The surface this nanobody covers on its target, a bacterial EthD family reductase, runs from one face of a helix across neighbouring strands to the two ends of the chain. It mixes aromatic and aliphatic side chains with charged ones. All structures and binding effects here are predictions and may be mistaken.

Target sequence: MIKVTVFYGNEEGKSFNMDYYVNTHMPLVQERLTPFGMRYYNVEQGISDTDPNAPPMYVAVGYLLFNDVDGVHEGFKTHGRELVGDVKNFTDIEPKFLISELVA

Starting nanobody: DVQLVESGGGLVQAGGSLGLSCAASGTSYRILTMGWYRQAPGKQREMVATSTDFGIPVYADSAKGRFTISRDNAKNTVYLQMNSLKPEDTAVYYCNYFIEKTPTRYEDYWGQGTQVTVSS

Co-folded model of the target and the binder:
Amino acid sequence: MIKVTVFYGNEEGKSFNMDYYVNTHMPLVQERLTPFGMRYYNVEQGISDTDPNAPPMYVAVGYLLFNDVDGVHEGFKTHGRELVGDVKNFTDIEPKFLISELVA
Amino acid sequence: DVQLVESGGGLVQAGGSLGLSCAASGTSYRILTMGWYRQAPGKQREMVATSTDFGIPVYADSAKGRFTISRDNAKNTVYLQMNSLKPEDTAVYYCNYFIEKTPTRYEDYWGQGTQVTVSS
Repeated sequence: MIKVTVFYGNEEGKSFNMDYYVNTHMPLVQERLTPFGMRYYNVEQGISDTDPNAPPMYVAVGYLLFNDVDGVHEGFKTHGRELVGDVKNFTDIEPKFLISELVA
Repeated sequence: DVQLVESGGGLVQAGGSLGLSCAASGTSYRILTMGWYRQAPGKQREMVATSTDFGIPVYADSAKGRFTISRDNAKNTVYLQMNSLKPEDTAVYYCNYFIEKTPTRYEDYWGQGTQVTVSS
């Protein structure tokens, strides 16, 4: 299994609309990318650092599960402009991406 | 240990309807996604509809507006209601359960397949 992790950093002066992300953006991602082997997604909201009094490094993290890496690249090649173009509708934070293999 | 039992296939005239069902037994694992796939002769298996345990169902373009997937989590059962059937829908239909065995290990289980034949 391949995981695509999308990080939204906790940046001063920036905002993140979690309701839009969960109810509009991620369902859109699923609809567009399921034909390319996307199997599941999760969303996490940042709570804190390991110090409970410190703010989290990320305000939100999204996880996508894919059958293989070719599906990730073909899916984003086909729909990436639309999906990345939707980011401005819920945040002014620039997302950071990691494509990884589940090993343990 | 997971066993899938399918039912509901058959022969129907164009414009007709069929309902498919698939039940899983023998699992306490979390079933993330239940889905229906089909394979026509000489073609690759293709997704028809999927349903996650929390998300909006996803349909192939060929199924949108005609097919409805639903799931009963208490019975570990997935359904496909197929309306306005066309000869192009003729295929073997397979149910699929995508199961989380561990947080890093996922497995697919497939039904035996059920034939759907749509005559003109």

Numbering is sequential along each chain and follows no antibody scheme. The binder's CDR1 and CDR2 meet around the target's Tyr40, CDR2 extends onto the helix, and CDR3 lies over the target's Arg39, Leu65 and chain ends. Each round mutates the current lead, initially this starting design.

## Round 1: L32S

With L32S in CDR1, affinity is estimated to be lower than the current lead's. Serine still touches the target's Tyr40, as leucine does, but probably offers the ring too little nonpolar surface. Elsewhere, binder Met47 and Phe54 pick up the target's Thr34 and Asn42, while binder Tyr106 leaves the target's Met1.

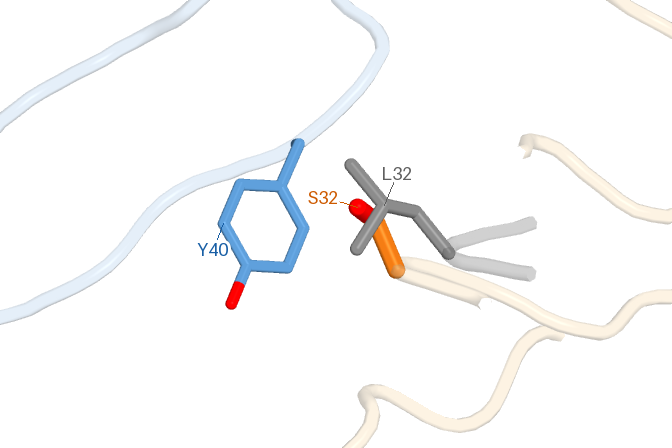
L32S beside the target's Tyr40, with the old side chain gray, the new one orange and target residues blue. Here and below, any dashes link polar atoms that lie close in one sampled model; some don't hold up in repeat predictions, and the text doesn't count them.

## Round 2: L32V and T104H

The prediction for L32V in CDR1 with T104H in CDR3 is a loss of binding. The shorter valine keeps contact with the target's Tyr40. Binder Thr104 rests on the target's Leu102 and Ala104, whereas histidine only grazes Lys3 and Leu102. The salt bridge from binder Lys64 to target Glu31 also goes, as does the Tyr106 contact with target Met1. Either mutation could be responsible.

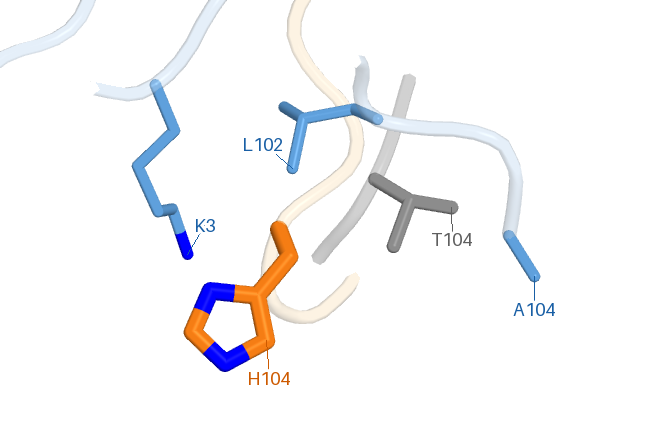
T104H with the target's Lys3, Leu102 and Ala104.

## Round 3: L32N

Should the binder carry L32N, its affinity is expected to fall. Asparagine is near leucine in size and still meets the target's Tyr40, but a polar amide is plausibly a poorer partner for the ring. As with serine, binder Met47 gains target Thr34 and binder Tyr106 loses target Met1.

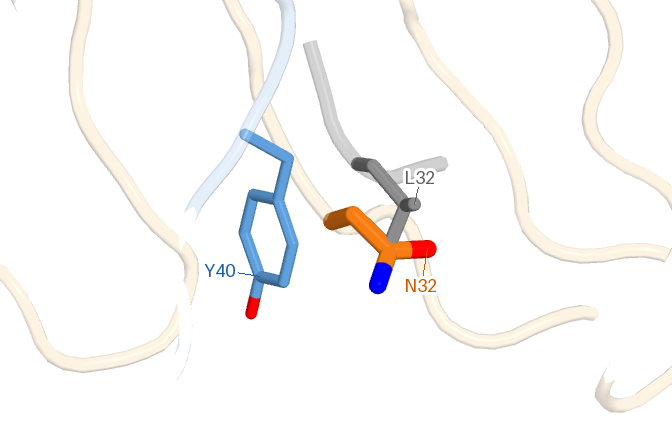
L32N beside the target's Tyr40.

## Round 4: V58M

Variant V58M, altered in CDR2, is modelled as an improved binder. Valine lies against Gln30 and Glu31 of the target's helix; the longer, flexible methionine keeps both and reaches Thr34, a turn further along. That added coverage appears to outweigh a lost hydrogen bond from binder Thr33 to the backbone of target Arg39. This variant becomes the current lead.

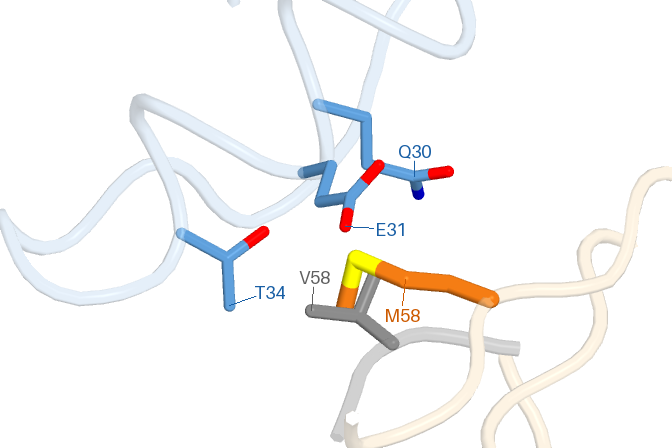
V58M with the target's Gln30, Glu31 and Thr34.

## Round 5: T33E and F54I

With T33E in CDR1 and F54I in CDR2, the nanobody is predicted to bind far worse. Binder Thr33 skims the target's Arg39 and Tyr40; glutamate skims only Arg39, forming no salt bridge. Isoleucine keeps phenylalanine's contacts with target Tyr40 and Tyr41 and adds Asn42, but lacks a flat ring. The target's Glu31 loses its bridge to binder Lys64, though it also escapes the like charge of binder Asp61. The two mutations' effects cannot be separated.

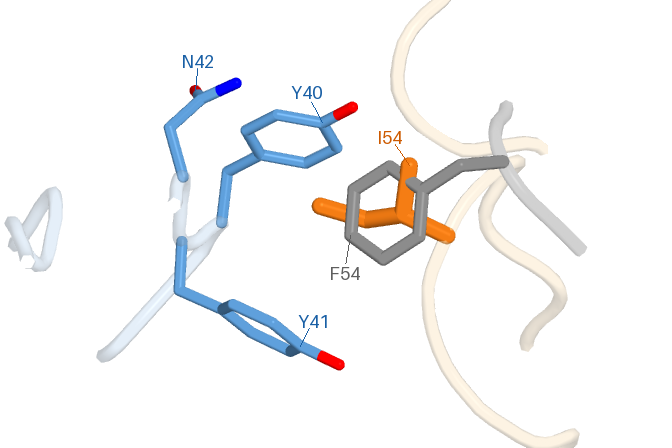
F54I with the target's Tyr40, Tyr41 and Asn42.

## Round 6: D53I and T104Q

The form with D53I in CDR2 and T104Q in CDR3 is computed to grip the target far less tightly. No reliable bound arrangement emerges, so only the old contacts can guide us. Binder Asp53 lies against the target's Tyr40 and hydrogen-bonds to it, a bond isoleucine's side chain cannot make. Binder Thr104 fits against target Leu102, Val103 and Ala104, where glutamine may be too long.

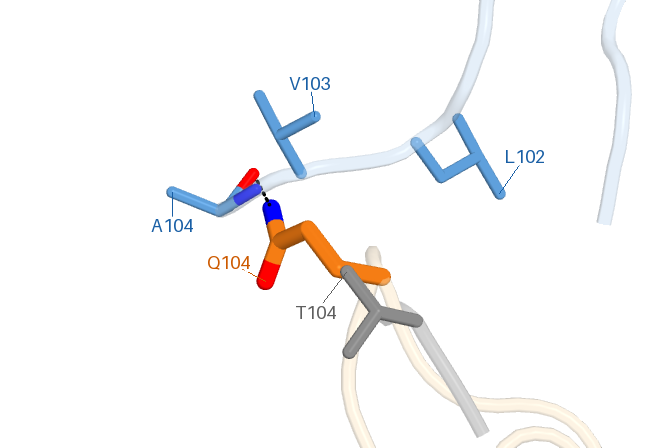
T104Q with the target's Leu102, Val103 and Ala104.

## Round 7: F98I

With F98I in CDR3, estimated affinity is far below the current lead's. Phenylalanine presses against the target's Arg39 and Leu65, while the isoleucine variant cannot be placed on the target with confidence. Both are hydrophobic, so the ring's reach and flat face, well suited to lying along an arginine, probably matter.

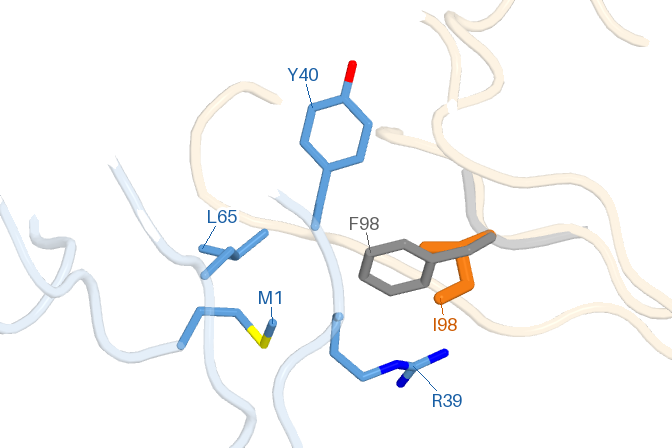
F98I, laid onto the earlier design's pose, with the target's Met1, Arg39, Tyr40 and Leu65.

## Round 8: T33W and M58N

The prediction for T33W in CDR1 with M58N in CDR2 is a large loss. Again the model settles on no dependable complex. Tryptophan may crowd the target's Arg39 and Tyr40, which threonine only brushes, and asparagine may be too short and polar to replace methionine along the helix. Neither explanation is tested alone.

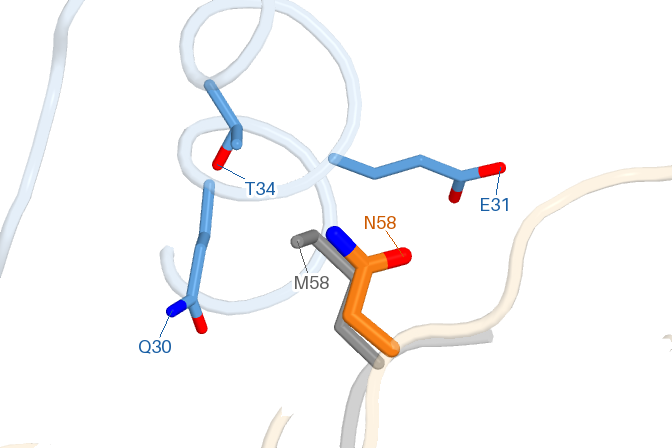
M58N with the target's Gln30, Glu31 and Thr34.

## Round 9: T52N and F54H

Should CDR2 carry T52N and F54H, affinity is expected to rise. Threonine simply leans on the target's Tyr40, whereas asparagine hydrogen-bonds to Gln30 and Tyr41. Histidine preserves phenylalanine's packing on target Tyr41 and adds hydrogen bonds to Tyr40 and the Tyr41 backbone. Binder Asp61 also no longer sits near the like-charged target Glu31. The pair seems to satisfy polar groups that packing alone leaves unused, and both mutations enter the current lead.

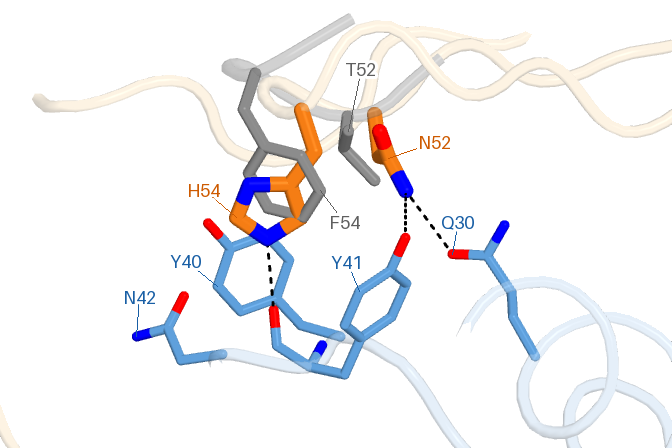
F54H and T52N with the target's Gln30, Tyr40, Tyr41 and Asn42.

## Round 10: H54L and T104H

The variant with H54L in CDR2 and T104H in CDR3 is modelled as a severely compromised binder. Leucine gives up histidine's hydrogen bonds and holds no lasting target contact, while binder His104 touches target Leu102 and Ala104 as threonine does. Binder Asn52, Ile56 and Phe98 lose the target's Gln30, Pro27 and Leu65, respectively. The contacts cast suspicion on position 54 without isolating it.

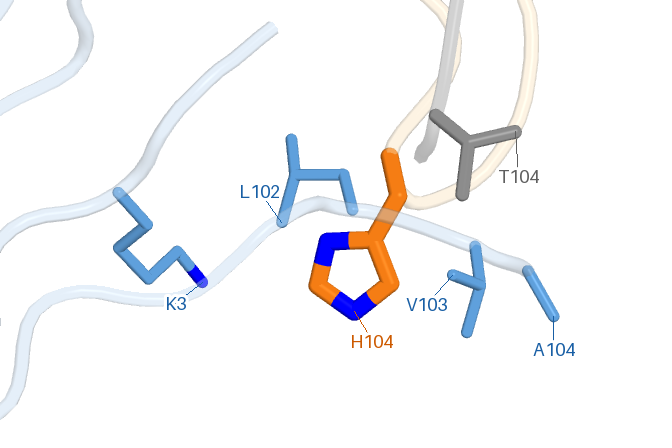
T104H with the target's Lys3, Leu102, Val103 and Ala104.

## Round 11: N52L and N96Q

With N52L in CDR2 and N96Q in CDR3, the nanobody is predicted to bind about equally well. Leucine trades asparagine's hydrogen bonds for packing on the target's Tyr40 and Tyr41. Binder Asn96 has no persistent contact, and glutamine just reaches target Arg39. Binder His54 and Thr104 gain packing on target Tyr40 and Val103, but binder Asp61 again nears target Glu31. These changes may offset one another, and the current lead stands.

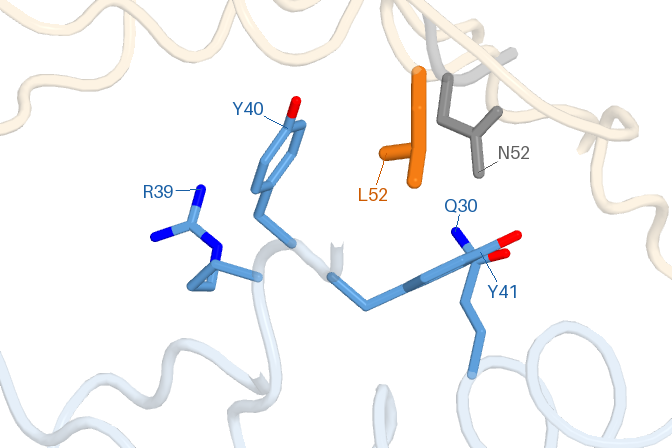
N52L with the target's Gln30, Arg39, Tyr40 and Tyr41.

## Round 12: Y106F

The Y106F form, altered in CDR3, is computed to grip about as tightly as the current lead. Tyrosine rests on the target's Leu65, and phenylalanine touches both Leu65 and Leu102. The hydroxyl appears dispensable on this nonpolar patch, but the extra contact brings no clear benefit, and the mutation is not kept in this round.

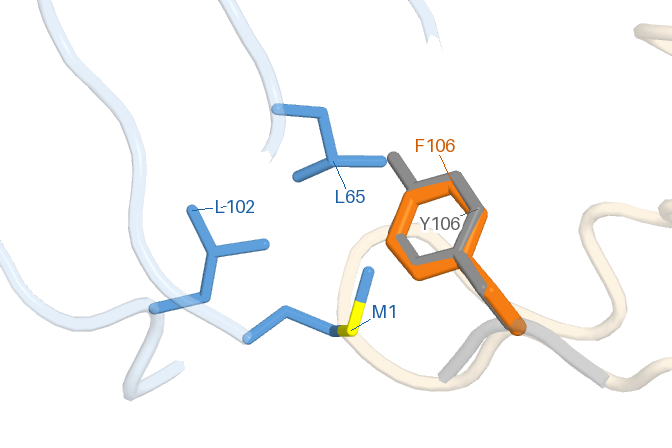
Y106F with the target's Met1, Leu65 and Leu102.

## Round 13: T33V and Y106F

With T33V in CDR1 alongside Y106F, estimated affinity is higher than the current lead's. Binder Phe106 again covers target Leu65 and Leu102. Valine, like threonine, only brushes the target's Arg39 and Tyr40. Since Y106F alone is neutral, the gain points to T33V, at least in this pairing. The contacts do not explain it, though swapping a hydroxyl for a methyl may suit a partly buried site. Both mutations are carried forward.

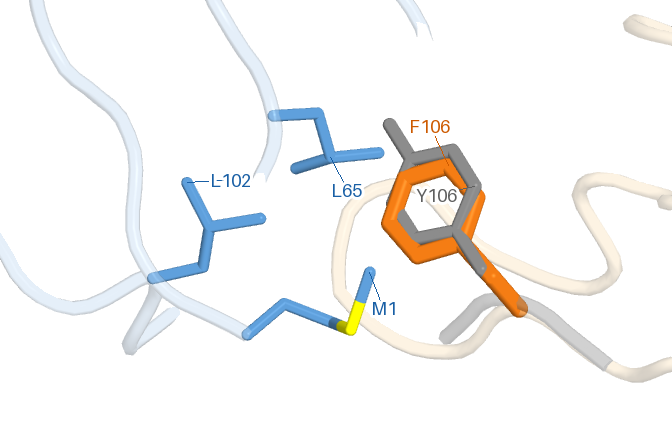
Y106F with the target's Met1, Leu65 and Leu102.

## Round 14: I56T

The prediction for I56T in CDR2 is a loss of binding. Both residues touch the target's Pro27, but the smaller, more polar threonine probably covers its nonpolar ring less well. Nearby, binder Met58 slips off target Glu31.

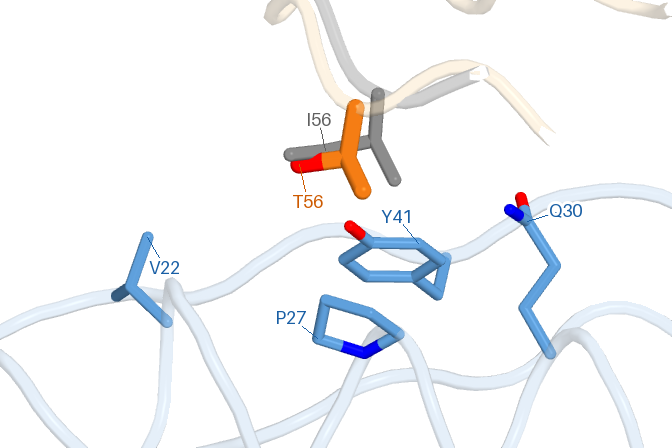
I56T with the target's Val22, Pro27, Gln30 and Tyr41.

## Round 15: L32F

Should CDR1 carry L32F, affinity is expected to fall sharply. Phenylalanine meets the target's Tyr40 just as leucine does, so the contacts leave the drop unexplained. Perhaps the rigid, larger ring fits poorly in a space that suits leucine.

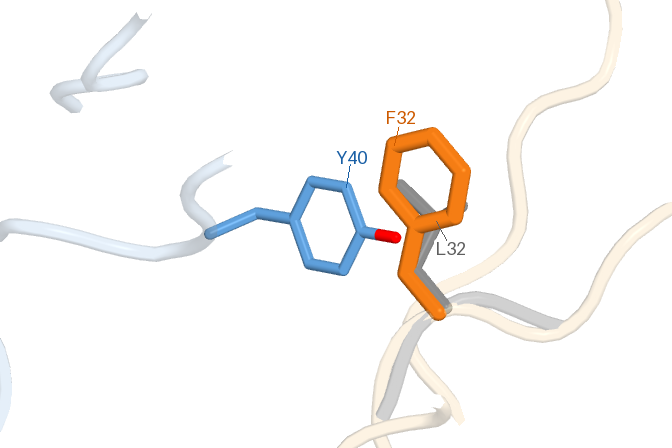
L32F beside the target's Tyr40.

## Round 16: L32R

Variant L32R is modelled as a much weaker binder. Arginine takes leucine's place against the target's Tyr40, but binder Arg30 and Asp53 lose their hydrogen bonds to that tyrosine, and Asp53 its packing too. Binder Phe98 and Phe106 now touch Tyr40, and Phe98 reaches target Met1. The long, charged side chain appears to disturb the arrangement around the ring.

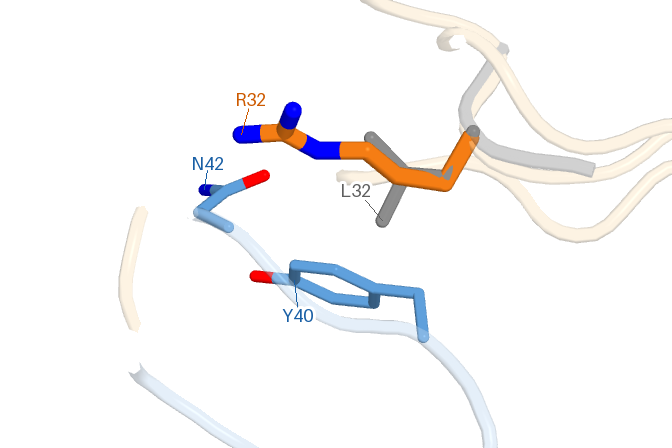
L32R with the target's Tyr40 and Asn42.

## Round 17: M58Q and D108Y

With M58Q in CDR2 and D108Y in CDR3, the nanobody is predicted to bind far worse. Glutamine retains methionine's packing on target Gln30 and Thr34 and hydrogen-bonds to Thr34 and the Gln30 backbone, but loses Glu31. Tyrosine replaces aspartate's salt bridge to target Arg39 with packing alone, and binder Phe98 gains target Met1. Losing the charge pair is a plausible cause, although glutamine may share the blame.

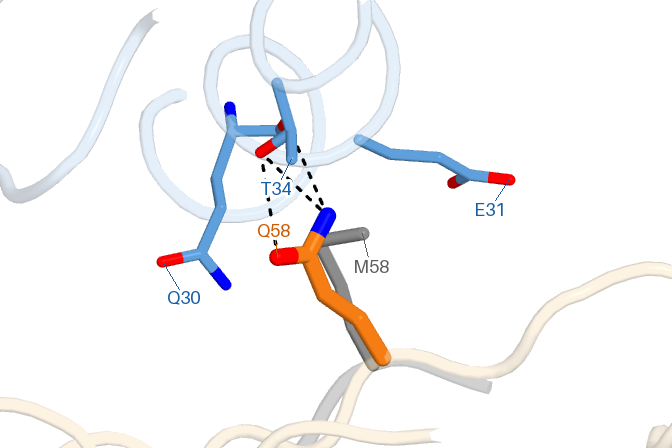
M58Q with the target's Gln30, Glu31 and Thr34.

## The resulting design

The best design comes from round 13 and carries T33V, T52N, F54H, V58M and Y106F. It has a confidently modelled interface and is predicted to bind far better than the start.

Final nanobody: DVQLVESGGGLVQAGGSLGLSCAASGTSYRILVMGWYRQAPGKQREMVATSNDHGIPMYADSAKGRFTISRDNAKNTVYLQMNSLKPEDTAVYYCNYFIEKTPTRFEDYWGQGTQVTVSS

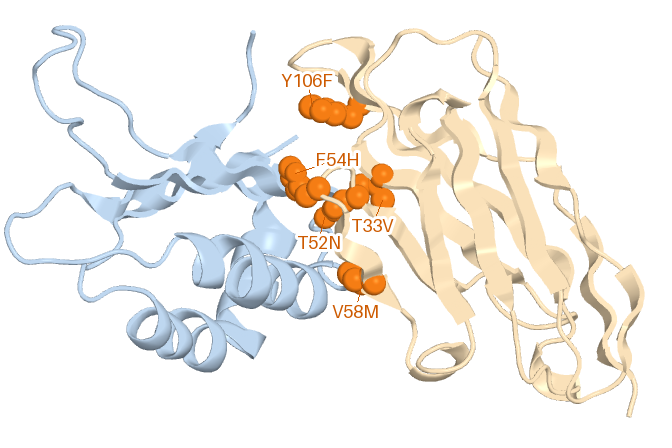
The whole final complex, with the target pale blue, the binder pale orange and side chains that differ from the start as orange spheres.

Around the target's Tyr40 and Tyr41, the predictions favor close packing combined with hydrogen bonds: binder Leu32 against the Tyr40 ring, Arg30 and Asp53 bonding to that residue, and His54 bonding to the Tyr41 backbone. Binder position 52 seems to accept asparagine or leucine, and position 33 does best with a small valine.

Along the target's helix, they favor nonpolar reach from binder Ile56 and Met58, with Lys64 pairing with target Glu31. In CDR3, they favor Phe98 and Asp108 at the target's Arg39, an aromatic ring at 106 over target Leu65, and a compact Thr104 at the target's C-terminus.

The clearest things to avoid are smaller, polar or bulkier replacements for binder Leu32, loss of the ring at 98, and threonine at 56. Aliphatic residues at 53 or 54, larger ones at 33 or 104, amides at 58 and tyrosine at 108 are also suspect, though each appears only in paired mutations.